# Designing a nanobody against a DUF1844 domain-containing protein

The target is a DUF1844 domain-containing protein from a Flavobacteriales bacterium.

Target sequence: MNKSDQLFSELLYLLHHNAFNALDKISDSNQSESDLLHVRQLIDMVVMLKDKTAGNLSDELNQIQTMMLSELESKYKQKLKTSKNNESAE

Starting nanobody, numbered sequentially along the chain: QVQLVESGGGSVQAGGSLRLSCAASGYTASKYGNGWFRQAPGKEREGVAALIARFGKTYYADSVKGRFTVSLDNAKNTVYLQMNSLKPEDTALYYCAAARGVASAFLNPRGMDYWGQGTQVTVSA

In silico complex, binder last:
């Protein structure tokens, strides 16, 4: 893996780390619209990187990026569904 | 409580093989990102191999590709590292680790949530 690929991998790791941990800390008792918006912005940064780098990533980095997005989008949708249910419970 | 217990370390001559085992309890290994890391004296802990069973993906450091294979036995909840064609530079303390997401794919120690205590691998010329 060349230096540029190593730096890109580190950038993906940082974005994943921040988004995944922020999503993981959101619970039924501490949800806020601003927390969900912040996480959406982090995920959108990964989407933007995927668009900007299309055709220029190694197969391995492209697989990691795709797996990352699948995980984060699924987790975000689950938290968004829980947020809407909590509004009805009040 | 999560517990990871490594075994299978030891001494071997260059060109030899070893299989490390990581018995996991307190979590289902197939639902986590599992990885192997190593640390030689005076060096930083580095990623060796990772398995993201949920996505059927494996990742390896360039220095071990083609020689090492990571796998999972779901029935035993145990992660393995098969190490073939061992070299003296593979000498290190080997750790298994687990992450709740796909972070193990990055082979970055900072992304791991749980660690074993390590097992020594020594490869003599």
């Amino acid at each position: 893996m060349n230096k540029s690929d190593q730096l890109f991998s580190e950038l993906l790791y940082l974005l994943h780390h921040n988004a995944f941990n922020a999503l993981d800390k959101i619970s039924d008792s501490n949800q806020s619209e601003s927390d969900l918006l912040h996480v959406r912005q982090l995920i959108d940064m990964v989407v933007m990187l995927k668009d900007k780098t299309a055709g220029n990533l190694s197969d391995e980095l492209n697989q990691i990026q795709t797996m990352m997005l699948s995980e984060l989008e699924s987790k975000y949708k689950q938290k968004l569904k829980t947020s809407k249910n909590n509004e009805s419970a009040e | 409580q999560v517990q990871l217990v490594e075994s299978g370390g030891g001494s071997v001559q260059a060109g030899g093989s070893l299989r490390l085992s990581c018995a996991a309890s307190g979590y289902t290994a197939s639902k986590y990102g599992n990885g192997w890391f190593r640390q030689a004296p005076g060096k930083e802990r580095e990623g060796v191999a990772a398995l993201i069973a949920r996505f059927g993906k494996t990742y390896y450091a360039d220095s071990v590709k083609g020689r090492f294979t990571v796998s999972l036995d779901n029935a035993k909840n145990t992660v393995y590292l098969q190490m073939n064609s061992l070299k003296p530079e593979d000498t290190a303390l080997y750790y298994c680790a687990a992450a709740r997401g796909v972070a193990s794919a990055f082979l970055n120690p900072r992304g791991m949530d749980y660690w074993g205590q390590g097992t020594q691998v020594t490869v003599s010329a």

All structures and binding changes here come from a model's assessment of each interface and are computed rather than measured.

## 1. Y59E

Q: What does Y59E do in the binder's CDR2?

A: The predicted effect is negative. Tyr59 lies against the target's Glu60, Ile64 and Met67. Glutamate keeps only the Ile64 contact and puts its negative charge near Glu60, so lost packing and repulsion may both contribute. Tyr59 stays.

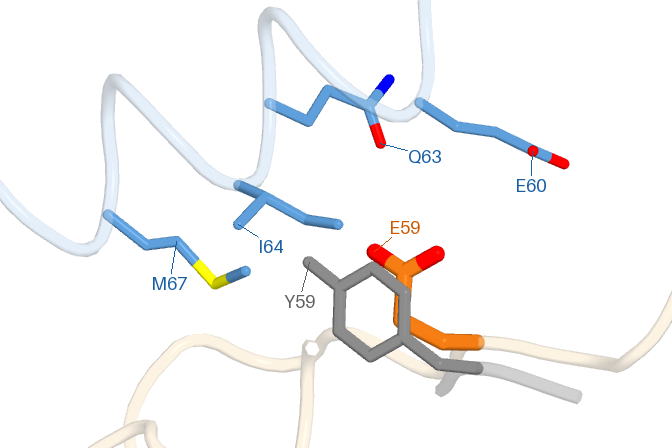
Y59E beside the target's Glu60, Gln63, Ile64 and Met67, with the old side chain gray, the new one orange and target residues blue. Only one of the repeated predictions is pictured each time, with dashes for its possible hydrogen bonds; the description keeps to bonds found in a majority of the models.

## 2. F55M

Q: How does F55M, also in CDR2, fare?

A: This mutant is less likely to bind, by the model. Both side chains touch the target's Met67, and other contacts come and go elsewhere. A flat, rigid ring may fit better than a flexible chain, but the contacts don't settle it. Phe55 stays.

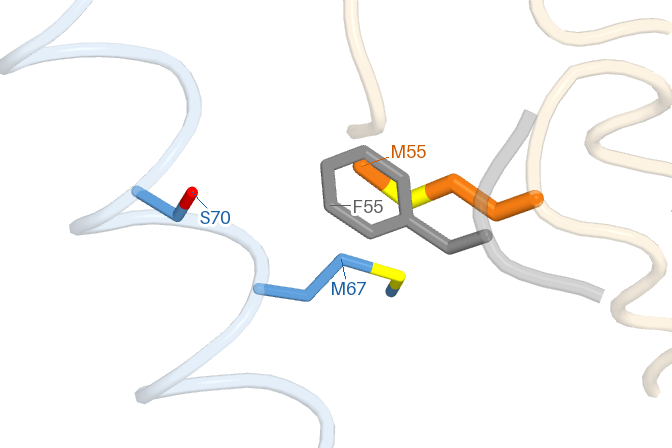
F55M with the target's Met67 and Ser70.

## 3. F55L

Q: What about F55L?

A: The result is a large predicted loss, and the model cannot place the nanobody reliably. Neither methionine nor leucine replaces the ring beside the target's Met67, which suggests that being hydrophobic is not enough here. The starting design remains the current lead.

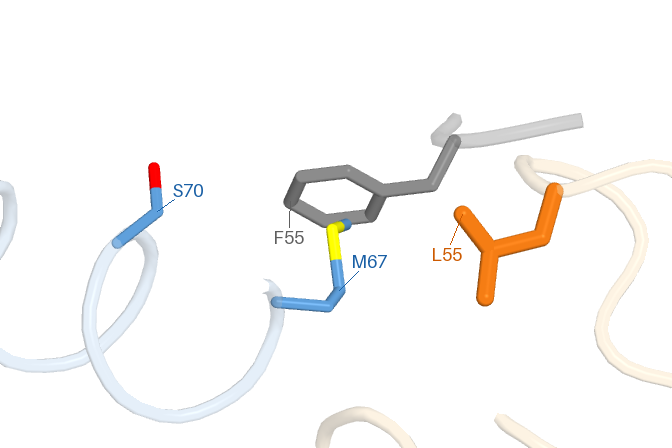
F55L with the target's Met67 and Ser70.

## 4. F106L

Q: What happens with F106L in CDR3?

A: It brings a predicted gain. Phe106 touches the target's Leu12, Tyr13, His16 and Ile64. Leucine keeps Tyr13 and Ile64 and trades the others for Met68, while the binder's Ala105 also reaches Ile64. The smaller side chain may let the loop settle more snugly. This mutant becomes the current lead.

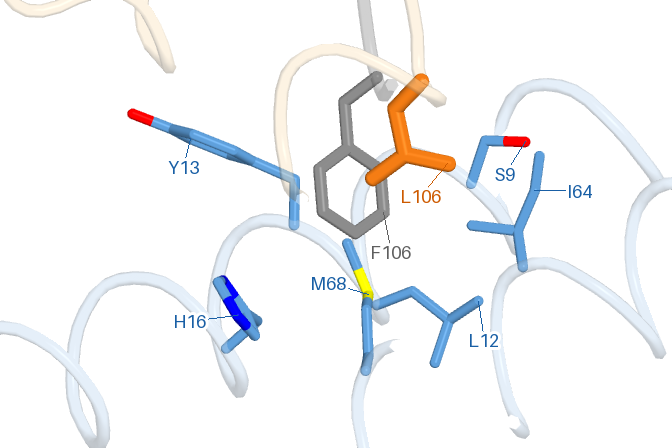
F106L among the target's Ser9, Leu12, Tyr13, His16, Ile64 and Met68.

## 5. R100Y

Q: How does the model judge R100Y in CDR3?

A: The predicted effect is strongly negative. Arg100 rests against the target's Phe20 and forms a salt bridge with Asp24. Tyrosine preserves the Phe20 contact but has no charge to pair with Asp24, a likely cause of the drop. The binder's Tyr59 also loses touch with the target's Glu60. Arg100 stays.

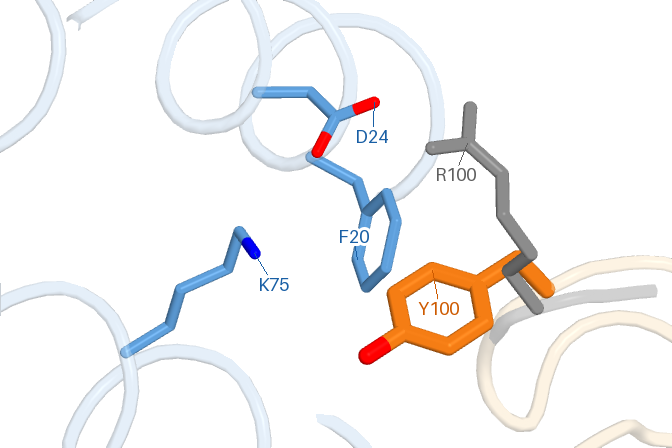
R100Y with the target's Phe20, Asp24 and Lys75.

## 6. N108G

Q: What does N108G do further along CDR3?

A: It makes the nanobody far less likely to bind, by the model, which finds no dependable placement for it. In the current lead, Asn108 hydrogen-bonds to the target's Glu10 and touches Tyr13. Glycine has no side chain for either job and may also loosen the loop. The change is dropped.

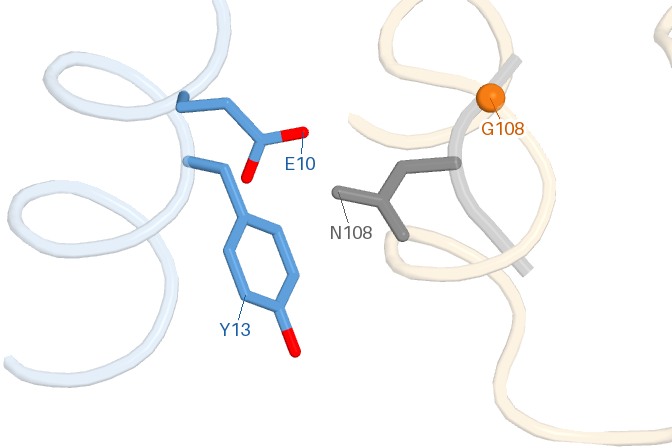
N108G with the target's Glu10 and Tyr13.

## 7. N108W

Q: And N108W at the same position?

A: The predicted effect is positive. Tryptophan gives up the hydrogen bond but spreads across the target's Ser9, Glu10 and Tyr13. The binder's Ala103 also meets Tyr13, though its framework Asp62 loses a hydrogen bond to the backbone of the target's Met1. Broad coverage of this helix seems to outweigh the lost bonds. N108W joins F106L in the current lead.

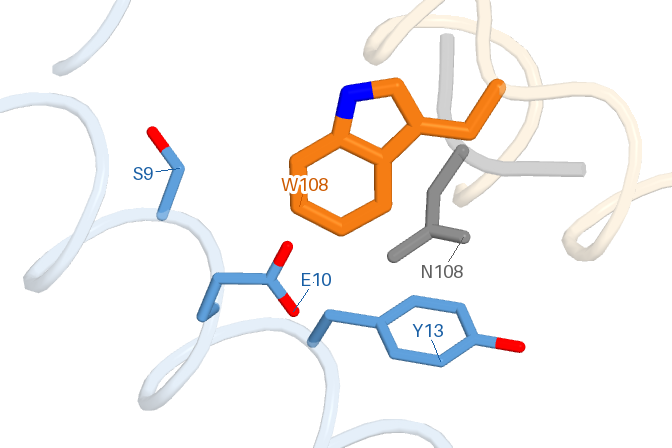
N108W with the target's Ser9, Glu10 and Tyr13.

## 8. A105V

Q: What comes of A105V in CDR3?

A: A large predicted loss follows. Ala105 nestles against the target's Ile64, whereas valine makes no consistent contact and the nanobody shifts. The binder's Tyr59 loses Ile64, and its Val102 loses Met67 and Met68, despite new contacts elsewhere in CDR3. The space may be too tight for valine. Ala105 stays.

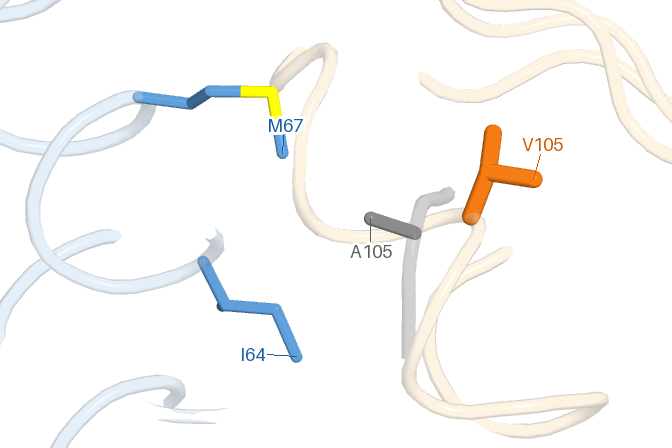
A105V with the target's Ile64 and Met67.

## 9. A105E

Q: How does A105E compare with the current lead?

A: By the model, it is much less likely to bind, and its position on the target is uncertain. Glutamate would bring both bulk and charge to the spot where alanine meets the target's hydrophobic Ile64, probably a poor match. The change is discarded.

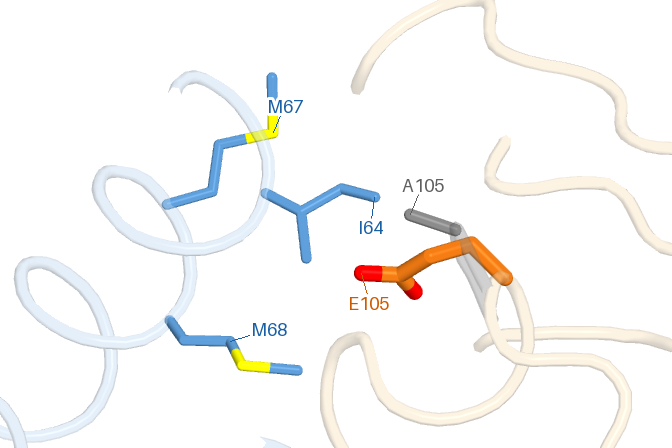
A105E with the target's Ile64, Met67 and Met68.

## 10. A105I

Q: What is the effect of A105I?

A: The predicted loss is again large. Isoleucine finds no lasting contact, the binder's Tyr59 loses the target's Ile64 and Met67, and its Leu106 loses Tyr13. The same new CDR3 contacts appear as with valine. Every larger residue tried here does badly, charged or not, which points to limited room. Ala105 stays.

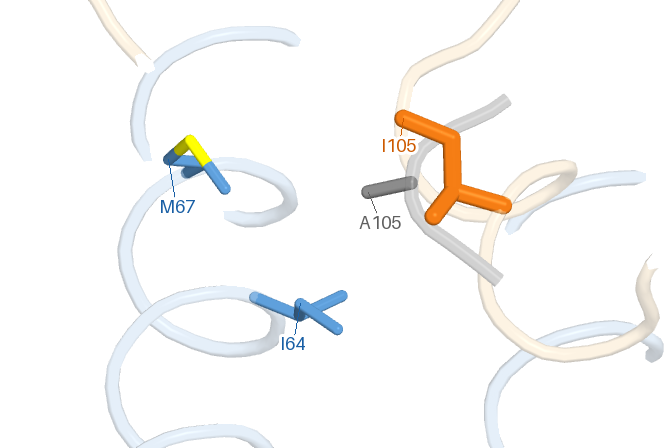
A105I with the target's Ile64 and Met67.

## 11. G111A

Q: What does G111A do late in CDR3?

A: This mutant is more likely to bind, by the model. Glycine and alanine both only graze the target's Tyr13, so the contacts offer no explanation. Alanine restricts the backbone and might steady the loop. G111A is added to the current lead.

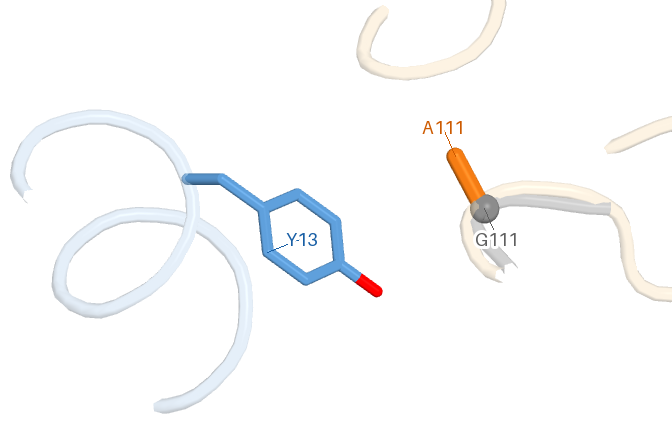
G111A beside the target's Tyr13.

## 12. Y59K

Q: Back in CDR2, how does Y59K fare?

A: The model predicts a large loss. Lysine forms a salt bridge with the target's Glu60 but gives up tyrosine's contacts with Ile64 and Met67. The binder's Ile52 and Ala105 lose their hold on that patch too, and new hydrogen bonds elsewhere do not make up for it. Since either charge does worse here, the ring's packing probably matters most. Tyr59 stays.

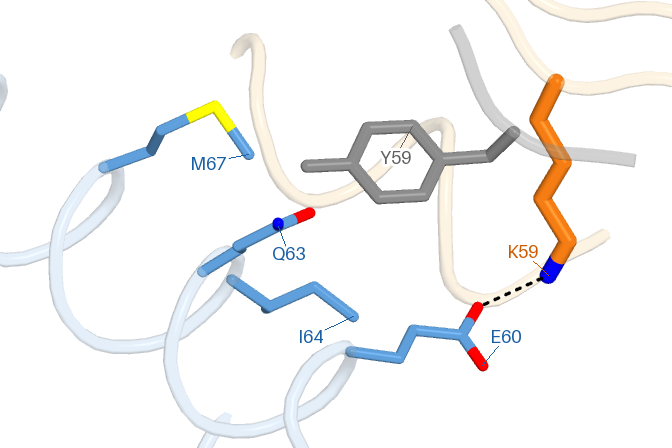
Y59K with the target's Glu60, Gln63, Ile64 and Met67.

## 13. I52F

Q: What happens with I52F in CDR2?

A: Its predicted effect is negative. Phenylalanine touches the target's Met67 as isoleucine does, but the binder's nearby Phe55 loses its contact with the target's Ser70. The bigger side chain may crowd its neighbor. Ile52 stays.

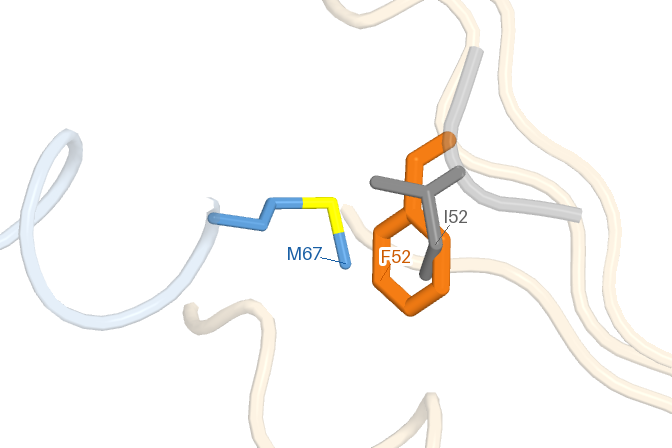
I52F beside the target's Met67.

## 14. S104A

Q: How does S104A in CDR3 turn out?

A: It gives a predicted gain. Neither serine nor alanine makes regular contact with the target, but the binder's Ala111 now sits against the target's Tyr13. The benefit may be indirect, through the shape of the loop. The current lead takes on S104A.

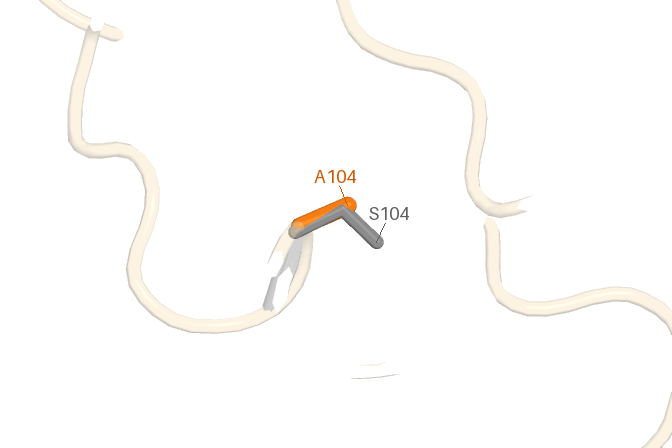
S104A, with no target residue close enough to be drawn.

## 15. R100V

Q: What does R100V do to the current lead?

A: The nanobody becomes far less likely to bind, by the model. Arg100 by now hydrogen-bonds to the target's Asn21, as well as touching Phe20 and pairing with Asp24. Valine keeps only Phe20, suggesting that arginine's long reach and charged tip matter. The change is dropped.

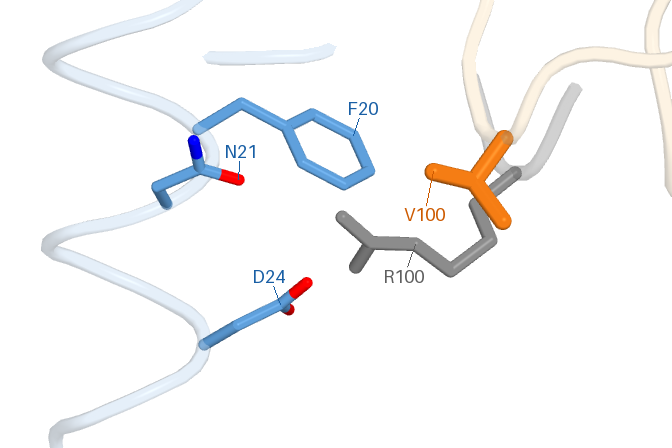
R100V with the target's Phe20, Asn21 and Asp24.

## 16. R100Y

Q: How does R100Y fare in this later background?

A: It is a predicted loss, though a milder one than before. Tyrosine again keeps the target's Phe20 while giving up Asp24, and now Asn21 too. Every replacement tried loses the salt bridge, which supports its importance. Arg100 stays.

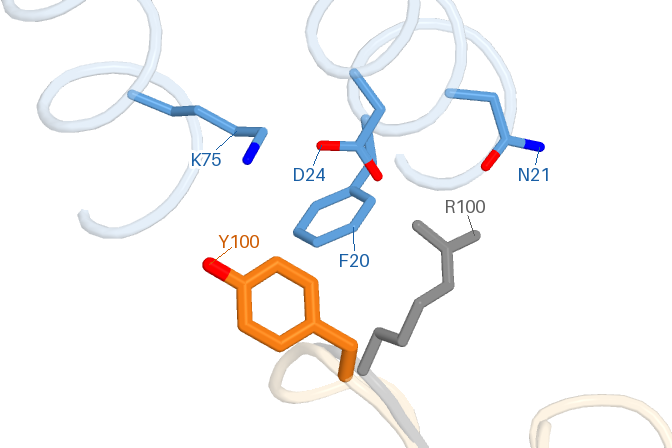
R100Y with the target's Phe20, Asn21, Asp24 and Lys75.

## 17. R110K

Q: What about R110K in CDR3?

A: The predicted effect is negative. The backbone hydrogen bond with the target's Tyr13 survives, but the salt bridge to Glu10 disappears. Lysine has the same charge, so arginine's longer reach and broader tip probably make the difference. Arg110 stays.

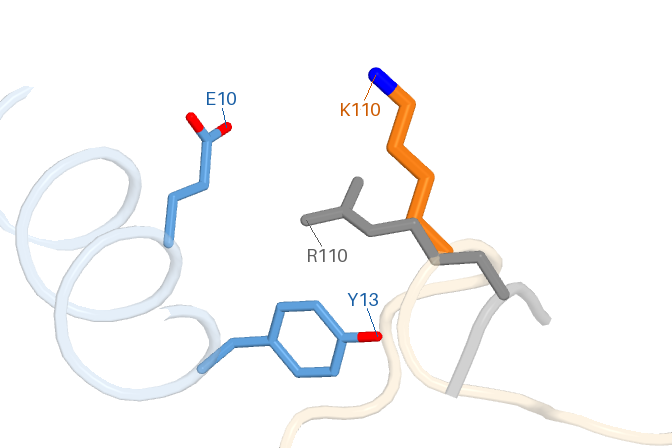
R110K with the target's Glu10 and Tyr13.

## 18. W108N

Q: What happens when W108N restores the original residue?

A: The model predicts a loss. Asparagine regains its hydrogen bond to the target's Glu10, and the binder's Asp62 regains its bond to Met1. However, tryptophan's packing over Ser9, Glu10 and Tyr13 is gone, as is the contact between the binder's Ala103 and Tyr13. Coverage again appears to count for more. Trp108 stays.

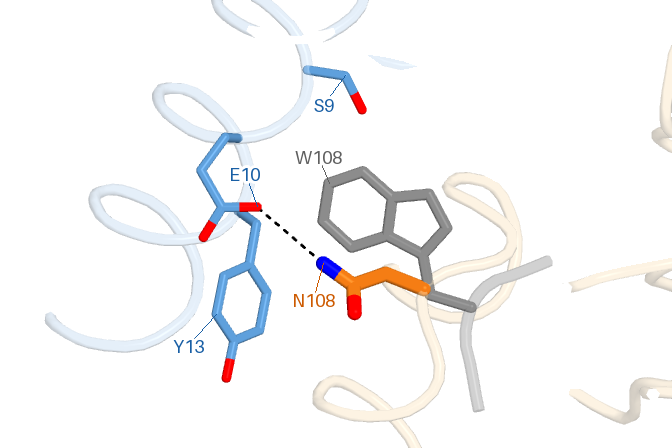
W108N with the target's Ser9, Glu10 and Tyr13.

## The final design

The best design is mutant 14, which carries S104A, F106L, N108W and G111A, all in CDR3. By the model, it is far more likely to bind than the starting nanobody, and its interface is predicted with confidence.

Final sequence: QVQLVESGGGSVQAGGSLRLSCAASGYTASKYGNGWFRQAPGKEREGVAALIARFGKTYYADSVKGRFTVSLDNAKNTVYLQMNSLKPEDTALYYCAAARGVAAALLWPRAMDYWGQGTQVTVSA

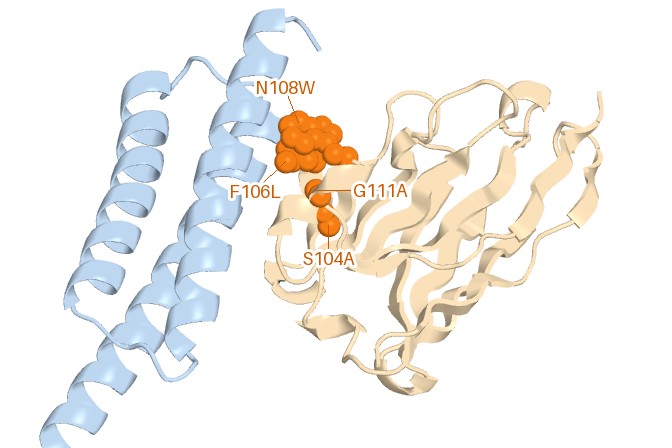
The final complex, with the target pale blue, the binder pale orange and side chains that differ from the start shown as orange spheres.

## What this target wants from a binder

The predictions favor close packing over the target's helical patch of Ile64, Met67 and Met68. On the binder, that means aromatic rings at Phe55 and Tyr59, aliphatic side chains at Ile52 and Leu106, and tiny Ala105. The binder's Val102 also covers this patch and its Arg54 pairs with the target's Glu71, though neither was varied.

Around the target's Tyr13, the model prefers a broad ring at the binder's Trp108. It also favors alanine at binder positions 104 and 111, possibly for loop shape. Arginine is the preferred residue at binder positions 100 and 110, where it pairs with the target's Asp24 and Glu10 respectively.

In the binder, the predictions argue against anything larger than alanine at 105, a charge in place of Tyr59, losing the ring at 55 or adding one at 52, glycine at 108, and replacing either of those arginines, even with lysine at 110.